# A helical minibinder against a DUF3805 domain

This site asks a binder to cover a hydrophobic patch between a β-sheet and a helical stretch while also accommodating a rim rich in glutamates. The target was a DUF3805 domain-containing protein from Planctomycetota, possibly a single domain of it. Every structure and every shift in binding described here was computed, and none was checked by experiment.

Target sequence: MVAQFEEAGVRFKYPENWRLEREENESGWTVSVHSPETAFLMLCLREDMPRTDEMAETALEALREEYPDLEAEDCVDSLAGQPAIGHDIRFFSFDLTNTCWTRSFYSTQGTVLLLCQFNDLETDRNEPVLRAICASLEVENE

Starting minibinder, 82 residues: MSNEEKLKEVKSELIDMLINEDLSEDLKDIIFDIIYDIIELLENGEITEEAVRKAQVQLQNVRLTRRVIDRFFNSDGLRKKR

Backbone model:
């Protein structure tokens, strides 16, 4: 039960029963995987190499447009063997606490933004799955 | 609003996205699956608060996905560097 995604030196594994969405964009691309419930992961790659702090801020602005009262904490981390920066985000929606992780890091093919989201009803089931997907992430870094 | 009315509202918003937005084929497929699940619930007559909440969050997730893509590639939020 594991599927694999690979594009432009970025690869990760995800559960077979999650739905994959991929979109080609100017100067990059986006992929997301969606659980049958409500958890999802999204990865955006920009080939023109914006700074990681700009990628993280852009994702935060997108979330703030949807959830103006969100709470965000700055985060410095490591992902796919790369230094990563971003935010740990929480917001209320539909009587649920939602947790969102954003992390941005460089790869040889572009600047990556990873976003993971789950709510408190799914913490026991889907937070470990999202962490496993993140742990499987590999990027080509020369 | 009743649970039924809430589900109809979610369905209406998903349909509006399909008509009014330029969506990838993969995202359209996800939206159609959500709509079909809602139709089955409406025809079944068993509409719980949990089913409504799931549909509402699924709509929310699709909207967030579009907003992130728009900010990274289609709007003024993140411009190409020189």
């Amino acid at each position: 039960m594991v599927a694999q995604f690979e594009e432009a030196g970025v690869r990760f594994k995800y559960p077979e029963n999650w739905r994959l969405e991929r979109e080609e964009n100017e100067s990059g691309w986006t992929v997301s995987v969606h659980s049958p419930e409500t958890a999802f992961l999204m990865l955006c790659l920009r080939e023109d190499m914006p700074r990681t702090d700009e990628m993280a801020e852009t994702a935060l602005e997108a979330l703030r447009e949807e959830y103006p009262d969100l709470e965000a904490e700055d985060c410095v981390d490591s992902l796919a063997g790369q230094p990563a920066i971003g935010h740990d985000i929480r917001f209320f929606s539909f009587d649920l606490t939602n947790t969102c992780w954003t992390r941005s890091f460089y790869s040889t093919q572009g600047t990556v933004l990873l976003l993971c989201q789950f709510n408190d009803l799914e913490t026991d089931r889907n937070e470990p799955v999202l962490r496993a997907i993140c742990a499987s992430l590999e990027v080509e870094n020369e | 609003m009743s649970n039924e009315e809430k589900l109809k509202e979610v369905k209406s918003e998903l349909i509006d996205m399909l008509i009014n937005e330029d969506l990838s084929e993969d995202l359209k497929d996800i939206i159609f699956d959500i709509i079909y699940d809602i139709i089955e619930l409406l025809e079944n007559g068993e509409i719980t608060e949990e089913a409504v909440r799931k549909a509402q969050v699924q709509l929310q997730n699709v909207r967030l996905t579009r907003r992130v893509i728009d900010r990274f590639f289609n709007s003024d939020g993140l411009r190409k560097k020189r």

The binder laid its third helix across the site, with the second helix at the sheet's edge and a C-terminal tail trailing beyond. Each variant was built on and compared with the reference, the best design up to that point. Residues belong to the binder unless marked as the target's.

## 1. D26R and L78V

The variant carrying D26R and L78V was predicted to bind worse. D26, in helix 2, had rested on target E21 and hydrogen-bonded to the backbone of target R22; arginine bonded to the backbone of target L20 instead. In the tail, the shorter valine kept leucine's contact with target P50 and T58 but no longer reached target R46 or M55. Either mutation could have been responsible.

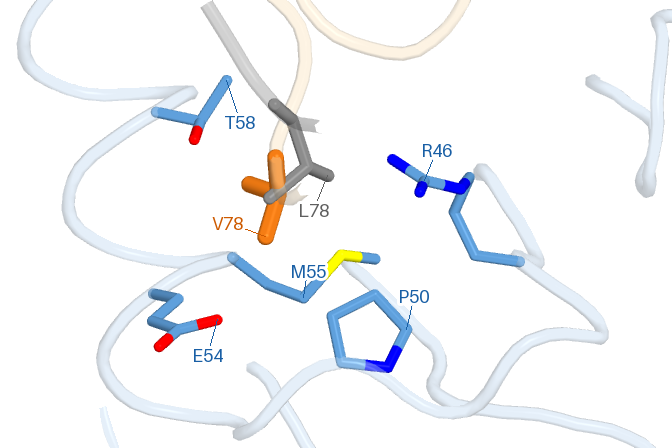
L78V beside target R46, P50, M55 and T58, with the old side chain gray, the new one orange and target residues blue. Here and below, any dashes link polar atoms that lie close in one sampled model; some don't hold up in repeat predictions, and the text doesn't count them.

## 2. R71K and K80L

R71K with K80L left predicted binding about the same. In helix 3, lysine retained arginine's salt bridge to target E65 but gave up target E61 and T58. In the tail, L80 found target E26, S27 and R46, where K80 had made no lasting contact. The effects may have cancelled, or simply been small.

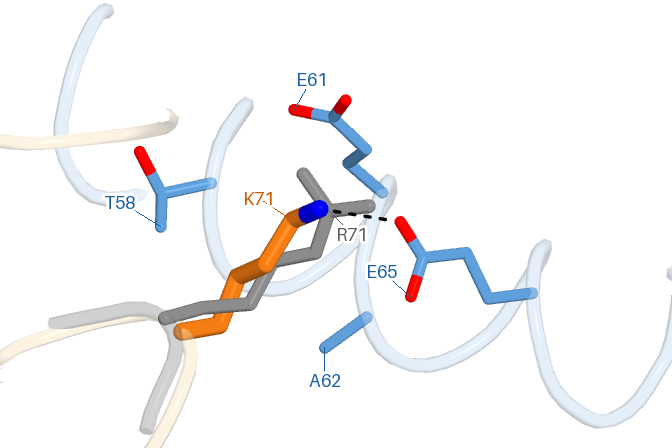
R71K with target T58, E61, A62 and E65.

## 3. D26K

On its own, D26K was expected to hurt. Lysine still lay against target E21 but lost the bond to the target R22 backbone, and I69 lost touch with target E23. A positive charge looks attractive beside glutamate, yet that backbone bond, which aspartate can accept and lysine cannot, apparently mattered more.

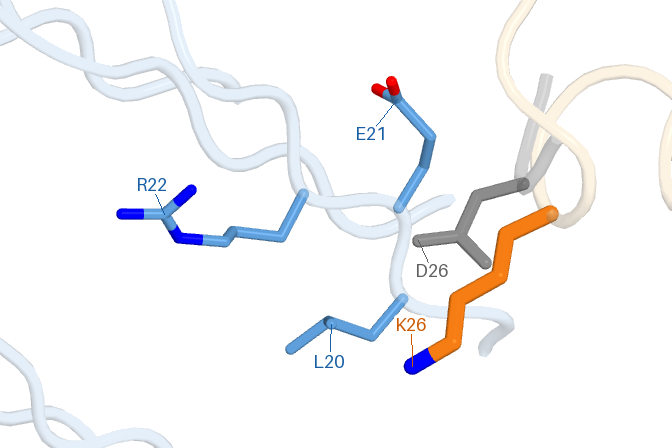
D26K with target L20, E21 and R22.

## 4. R53Y

R53Y made little predicted difference. Early in helix 3, tyrosine kept arginine's contact with target L96 and extended to target L121. An aromatic ring suits leucines, but this peripheral contact seemed to add little.

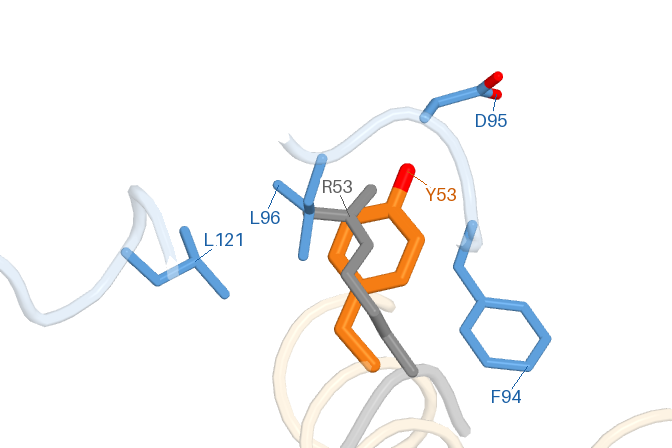
R53Y near target F94, L96 and L121.

## 5. L78I

L78I was expected neither to help nor to hurt. Isoleucine held no consistent contact, whereas leucine had sat on target R46, P50, M55 and T58. That such a loss went unpenalized suggested a loosely anchored tail.

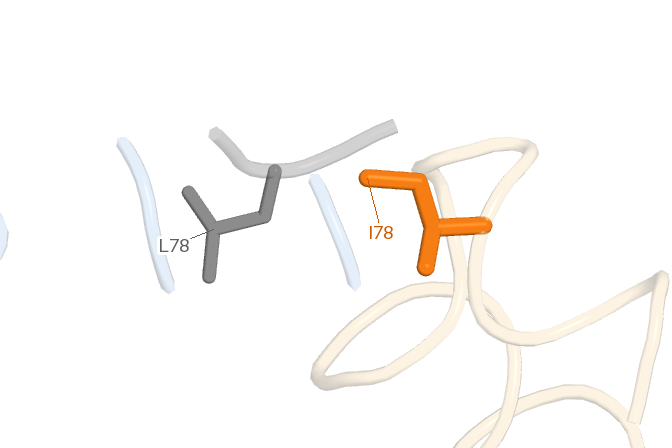
L78I, with the old binder overlaid on the new pose and no target residue near enough to draw.

## 6. L78I and K80L

Pairing L78I with K80L also left the prediction level. This time I78 did reach target P50, M55 and T58, while L80 only grazed target D48 and P50. Both side chains sat differently than in earlier variants, as one would expect of a mobile tail.

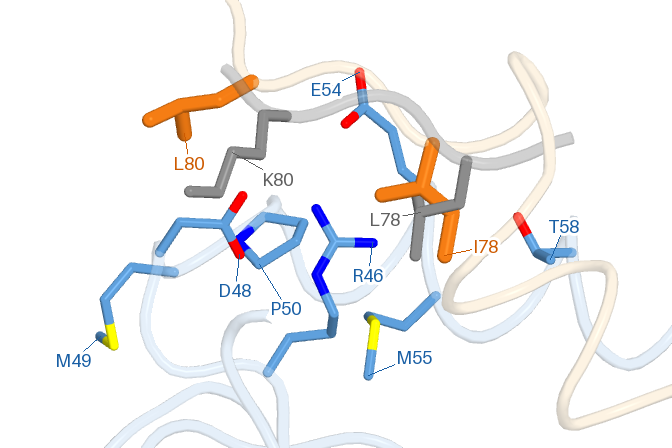
L78I and K80L with target R46, D48, P50, M55 and T58.

## 7. Q58G and R66K

With Q58G and R66K, the binder was predicted to bind worse. Both helix 3 positions let go of the target: Q58 had bonded to the backbone of target E37, and R66 had formed a salt bridge with target E23. Lysine has less reach than arginine, and glycine tends to destabilize helices, so either could explain the result.

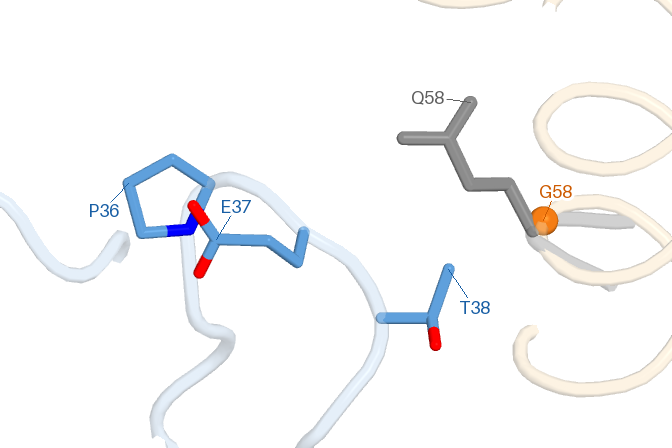
Q58G beside target P36, E37 and T38.

## 8. Q58M and N61K

Q58M together with N61K was expected to hurt. Methionine swapped the bond to the target E37 backbone for contact with target T38. N61 had hydrogen-bonded to target Q117 and the target T38 backbone; lysine stayed on target F40 but bonded to the target E37 backbone instead. A compact amide probably fitted this enclosed spot better than a long cation, although N61K was not tested alone.

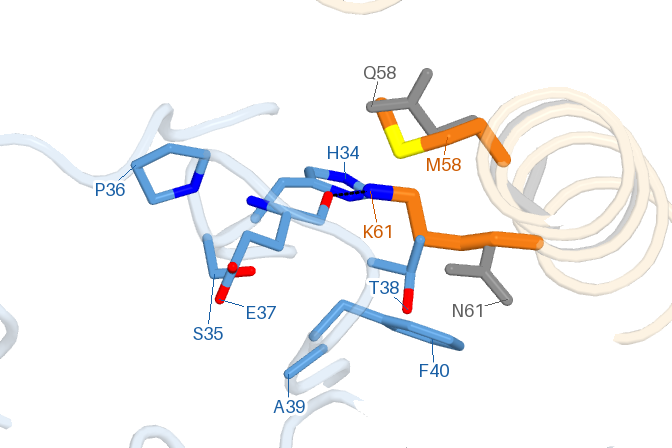
N61K and Q58M with target E37, T38 and F40.

## 9. Q60M and T65W

Q60M and T65W gave a variant predicted to bind worse. In the middle of helix 3, methionine stayed against target Y67 and F94 but lacked glutamine's hydrogen bonds to target Y67 and S93. Tryptophan added target S32 to threonine's contact with target M42, and helix 2 rearranged, leaving D26 close to the like charge of target E21. Lost polar bonds and crowding were both plausible causes.

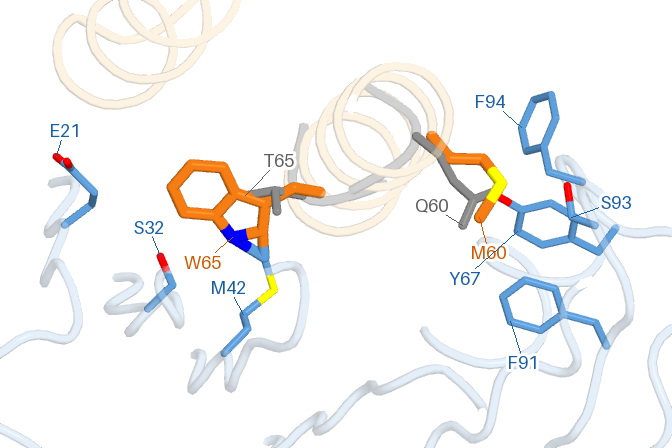
Q60M and T65W with target E21, S32, M42, Y67, S93 and F94.

## 10. D26R and Q56E

Combining D26R with Q56E was expected to hurt. In helix 3, E56 lay on target F94 just as glutamine had, while R26 touched target E21 without bonding to the target R22 backbone. Every variant with a basic residue at 26 had lost that bond and fared worse, making D26R the likelier cause.

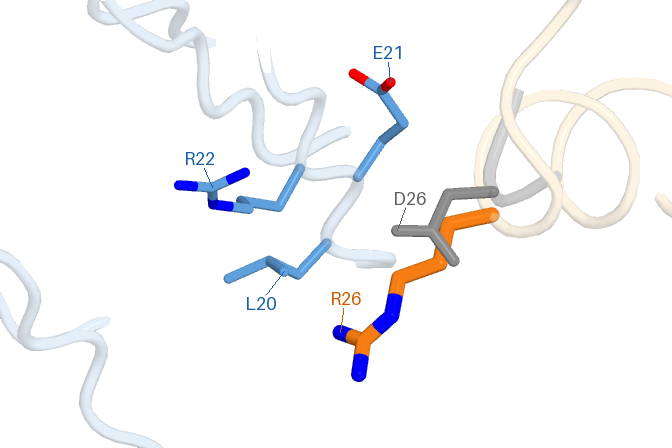
D26R with target L20, E21 and R22.

## 11. L27P

L27P was predicted to bind better, and became the reference. Leucine had leaned on target E21, whereas proline only brushed target E21, R22 and E23. Elsewhere, I30 moved from target H34 to target E21, T65 gained target F40 and V68 gained target A62, while the hydrogen bonds from S24 to target E21 and from Q58 to the target E37 backbone disappeared. Proline's own contacts did not explain the gain. It is well tolerated in a helix's first turn, and may have stiffened the start of helix 2 and let the binder reseat.

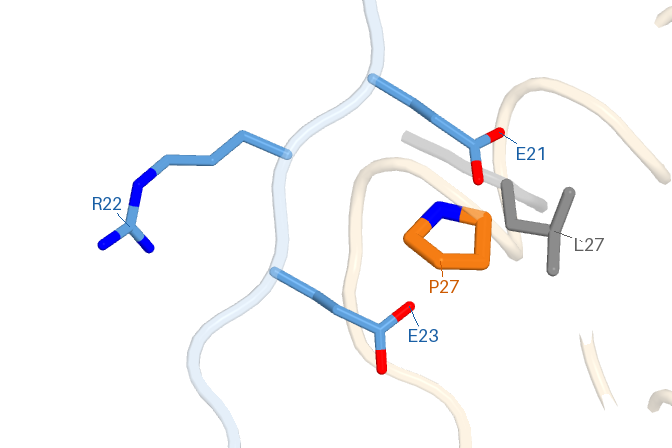
L27P beside target E21, R22 and E23.

## 12. L78F

Predicted binding stayed about the same with L78F. In the new reference, L78 had no stable hold on the target, and phenylalanine settled on target R46, P50, M55 and T58. The ring suited this largely nonpolar patch, but occupying it was not enough by itself.

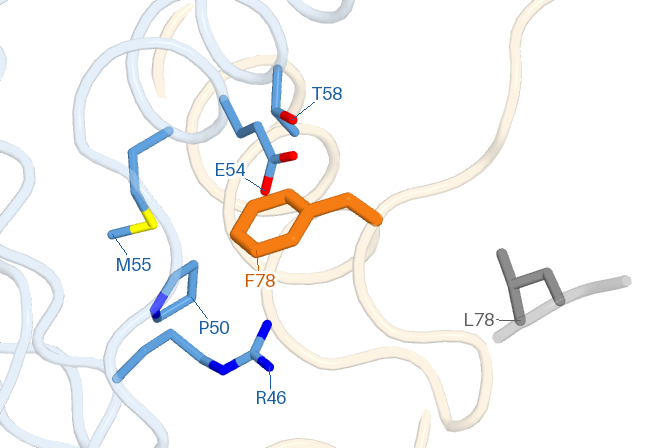
L78F with target R46, P50, M55 and T58, the old binder overlaid on the new pose.

## 13. R67S and K81A

R67S plus K81A had no clear predicted effect. In helix 3, serine gave up arginine's salt bridges to target E65 and E66 and only skimmed the surface; position 81 stayed clear of the target with either residue. These ion pairs were probably worth little, as is common where water competes for them.

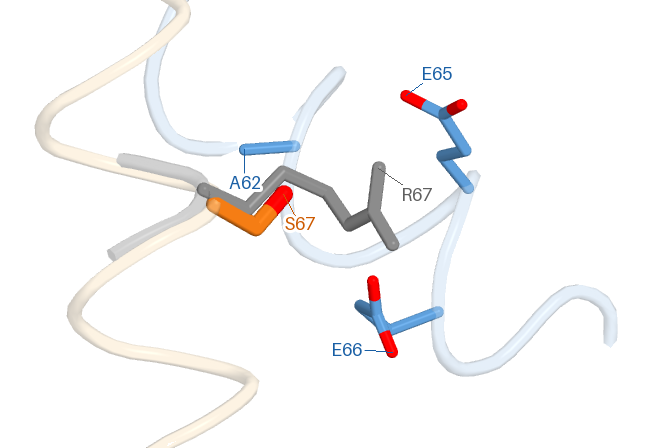
R67S facing target A62, E65 and E66.

## 14. Q60M and R67I

The Q60M and R67I variant was predicted to bind worse. Methionine spread across target Y67, F91, F94 and N98 but forfeited the hydrogen bond to target Y67. Isoleucine touched target A62 and E66 without salt bridges. Since losing those bridges had been tolerated in variant 13, suspicion fell mainly on Q60M, which also appeared in variant 9.

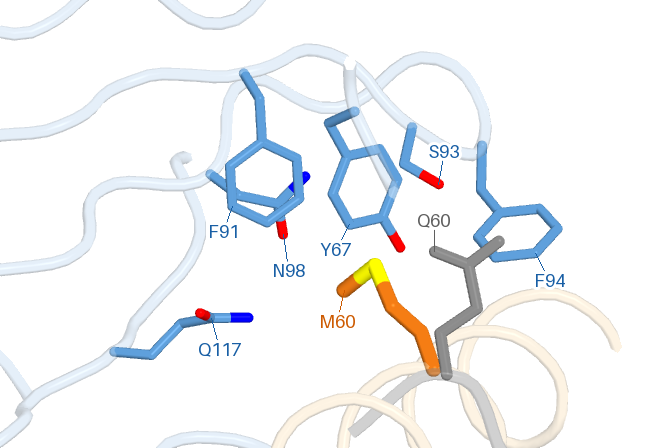
Q60M among target Y67, F91, S93, F94 and N98.

## 15. F72I and L78F

F72I combined with L78F was expected to help, and both mutations joined L27P in the reference. Near the end of helix 3, isoleucine kept the backbone bond to target R46 and the contacts with target M55, T58 and L113, while leaving target C44 and A59 and leaning on target R46. F78 covered target R46, P50, M55 and T58. Further back, Q60 came to rest on target Y67, and L64 shifted from target E66 to target Y67 and F91.

A smaller residue at 72 may have let the helix seat better or made room for F78. L78F alone had been neutral, so F72I apparently contributed, but whether it needed its partner was untested.

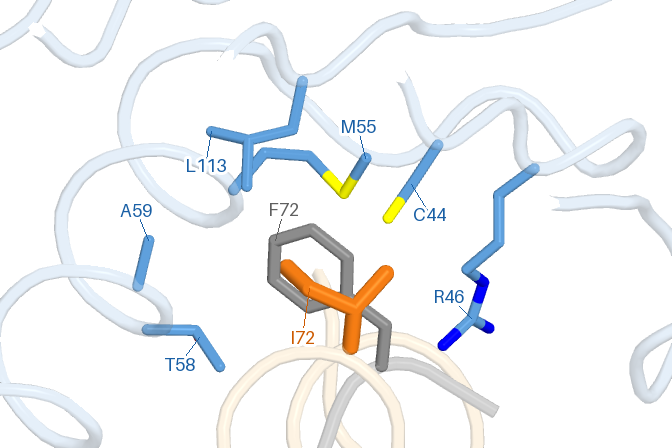
F72I with target C44, R46, M55, T58, A59 and L113.

## 16. V62F and R63K

V62F and R63K were predicted to leave binding much as it was. Position 62 in helix 3 stayed out of the interface, and lysine dropped arginine's glancing contact with target E66. Q60 lost its bond to target S93 without evident cost, suggesting that its bond to target Y67 was the more important.

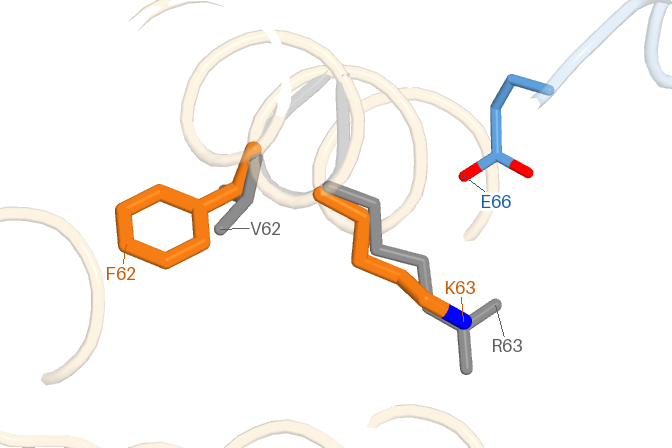
R63K and V62F near target E66.

## 17. K11A and S12A

K11A and S12A were expected to make no real difference. Both lay in helix 1, and neither engaged the target before or after. Alanine favors helices, but no benefit showed at the interface.

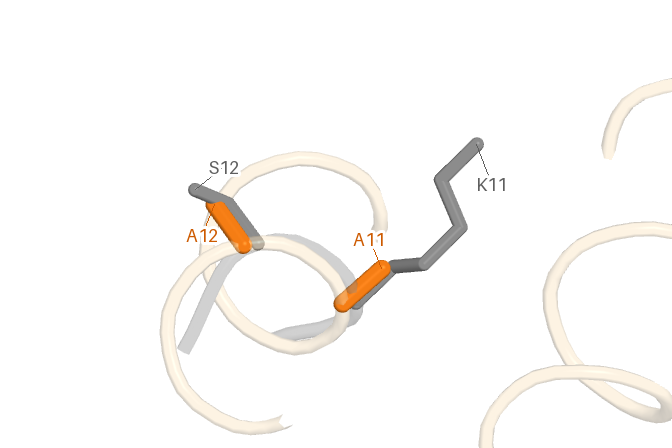
K11A and S12A, with no target residue near enough to draw.

## 18. G77K

For G77K, predicted binding was essentially unchanged. Like glycine, lysine merely grazed target E54, forming no salt bridge. Nearby, R79 lost its backbone bond and contact with target R51 but also escaped their like-charge repulsion, perhaps an even trade.

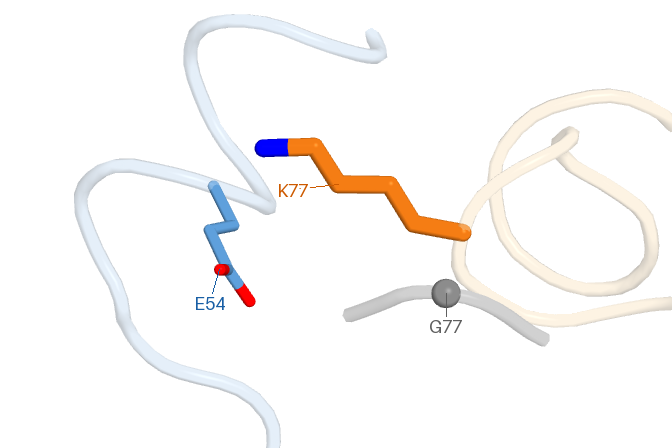
G77K beside target E54.

## 19. V57K and K80N

V57K with K80N came out about level in predicted binding. In helix 3, lysine kept valine's contact with target T38 and added hydrogen bonds to target N98 and Q117, while N61 lost its own bond to target Q117. Asparagine at 80 shed both a salt bridge to target D48 and a like-charge approach to target R46. Polar contacts seemed to have been exchanged with no net gain.

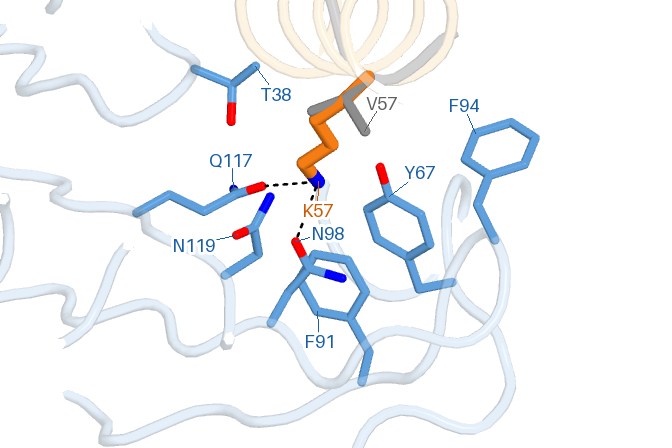
V57K with target T38, F94, N98 and Q117.

## The final design

The best design overall was variant 15, carrying L27P, F72I and L78F. It was predicted to bind better than the starting design, with a confidently modelled interface.

Final sequence: MSNEEKLKEVKSELIDMLINEDLSEDPKDIIFDIIYDIIELLENGEITEEAVRKAQVQLQNVRLTRRVIDRIFNSDGFRKKR

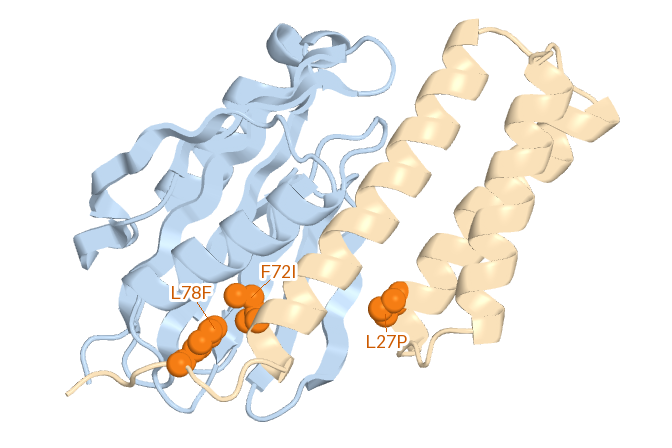
The final complex, with the target pale blue, the binder pale orange and the mutated side chains as orange spheres.

## What this target wants

The predictions favored a helix with a nonpolar face and well-placed polar groups. L64, V68, I69 and F73 covered the core around target L63, F91, M42 and C44, though these positions were never mutated. At the helix's end, the favored pairing was a branched aliphatic residue at 72, against target M55 and L113, with an aromatic at 78, against target P50 and M55.

Among polar residues, the clearest preference was for aspartate at 26, bonded to the target R22 backbone, with proline favored beside it at 27. Paired mutations more tentatively supported amides at 60 and 61, facing target Y67 and Q117, a small residue at 65, and arginine at 66 for target E23.

The predictions argued against a basic residue at 26, however acidic the neighborhood, and probably against methionine at 60, lysine at 61, tryptophan at 65 or glycine at 58. Salt bridges from 67, 71 and 80 appeared negotiable, and extra contacts at the rim or along the tail did not by themselves improve predicted binding.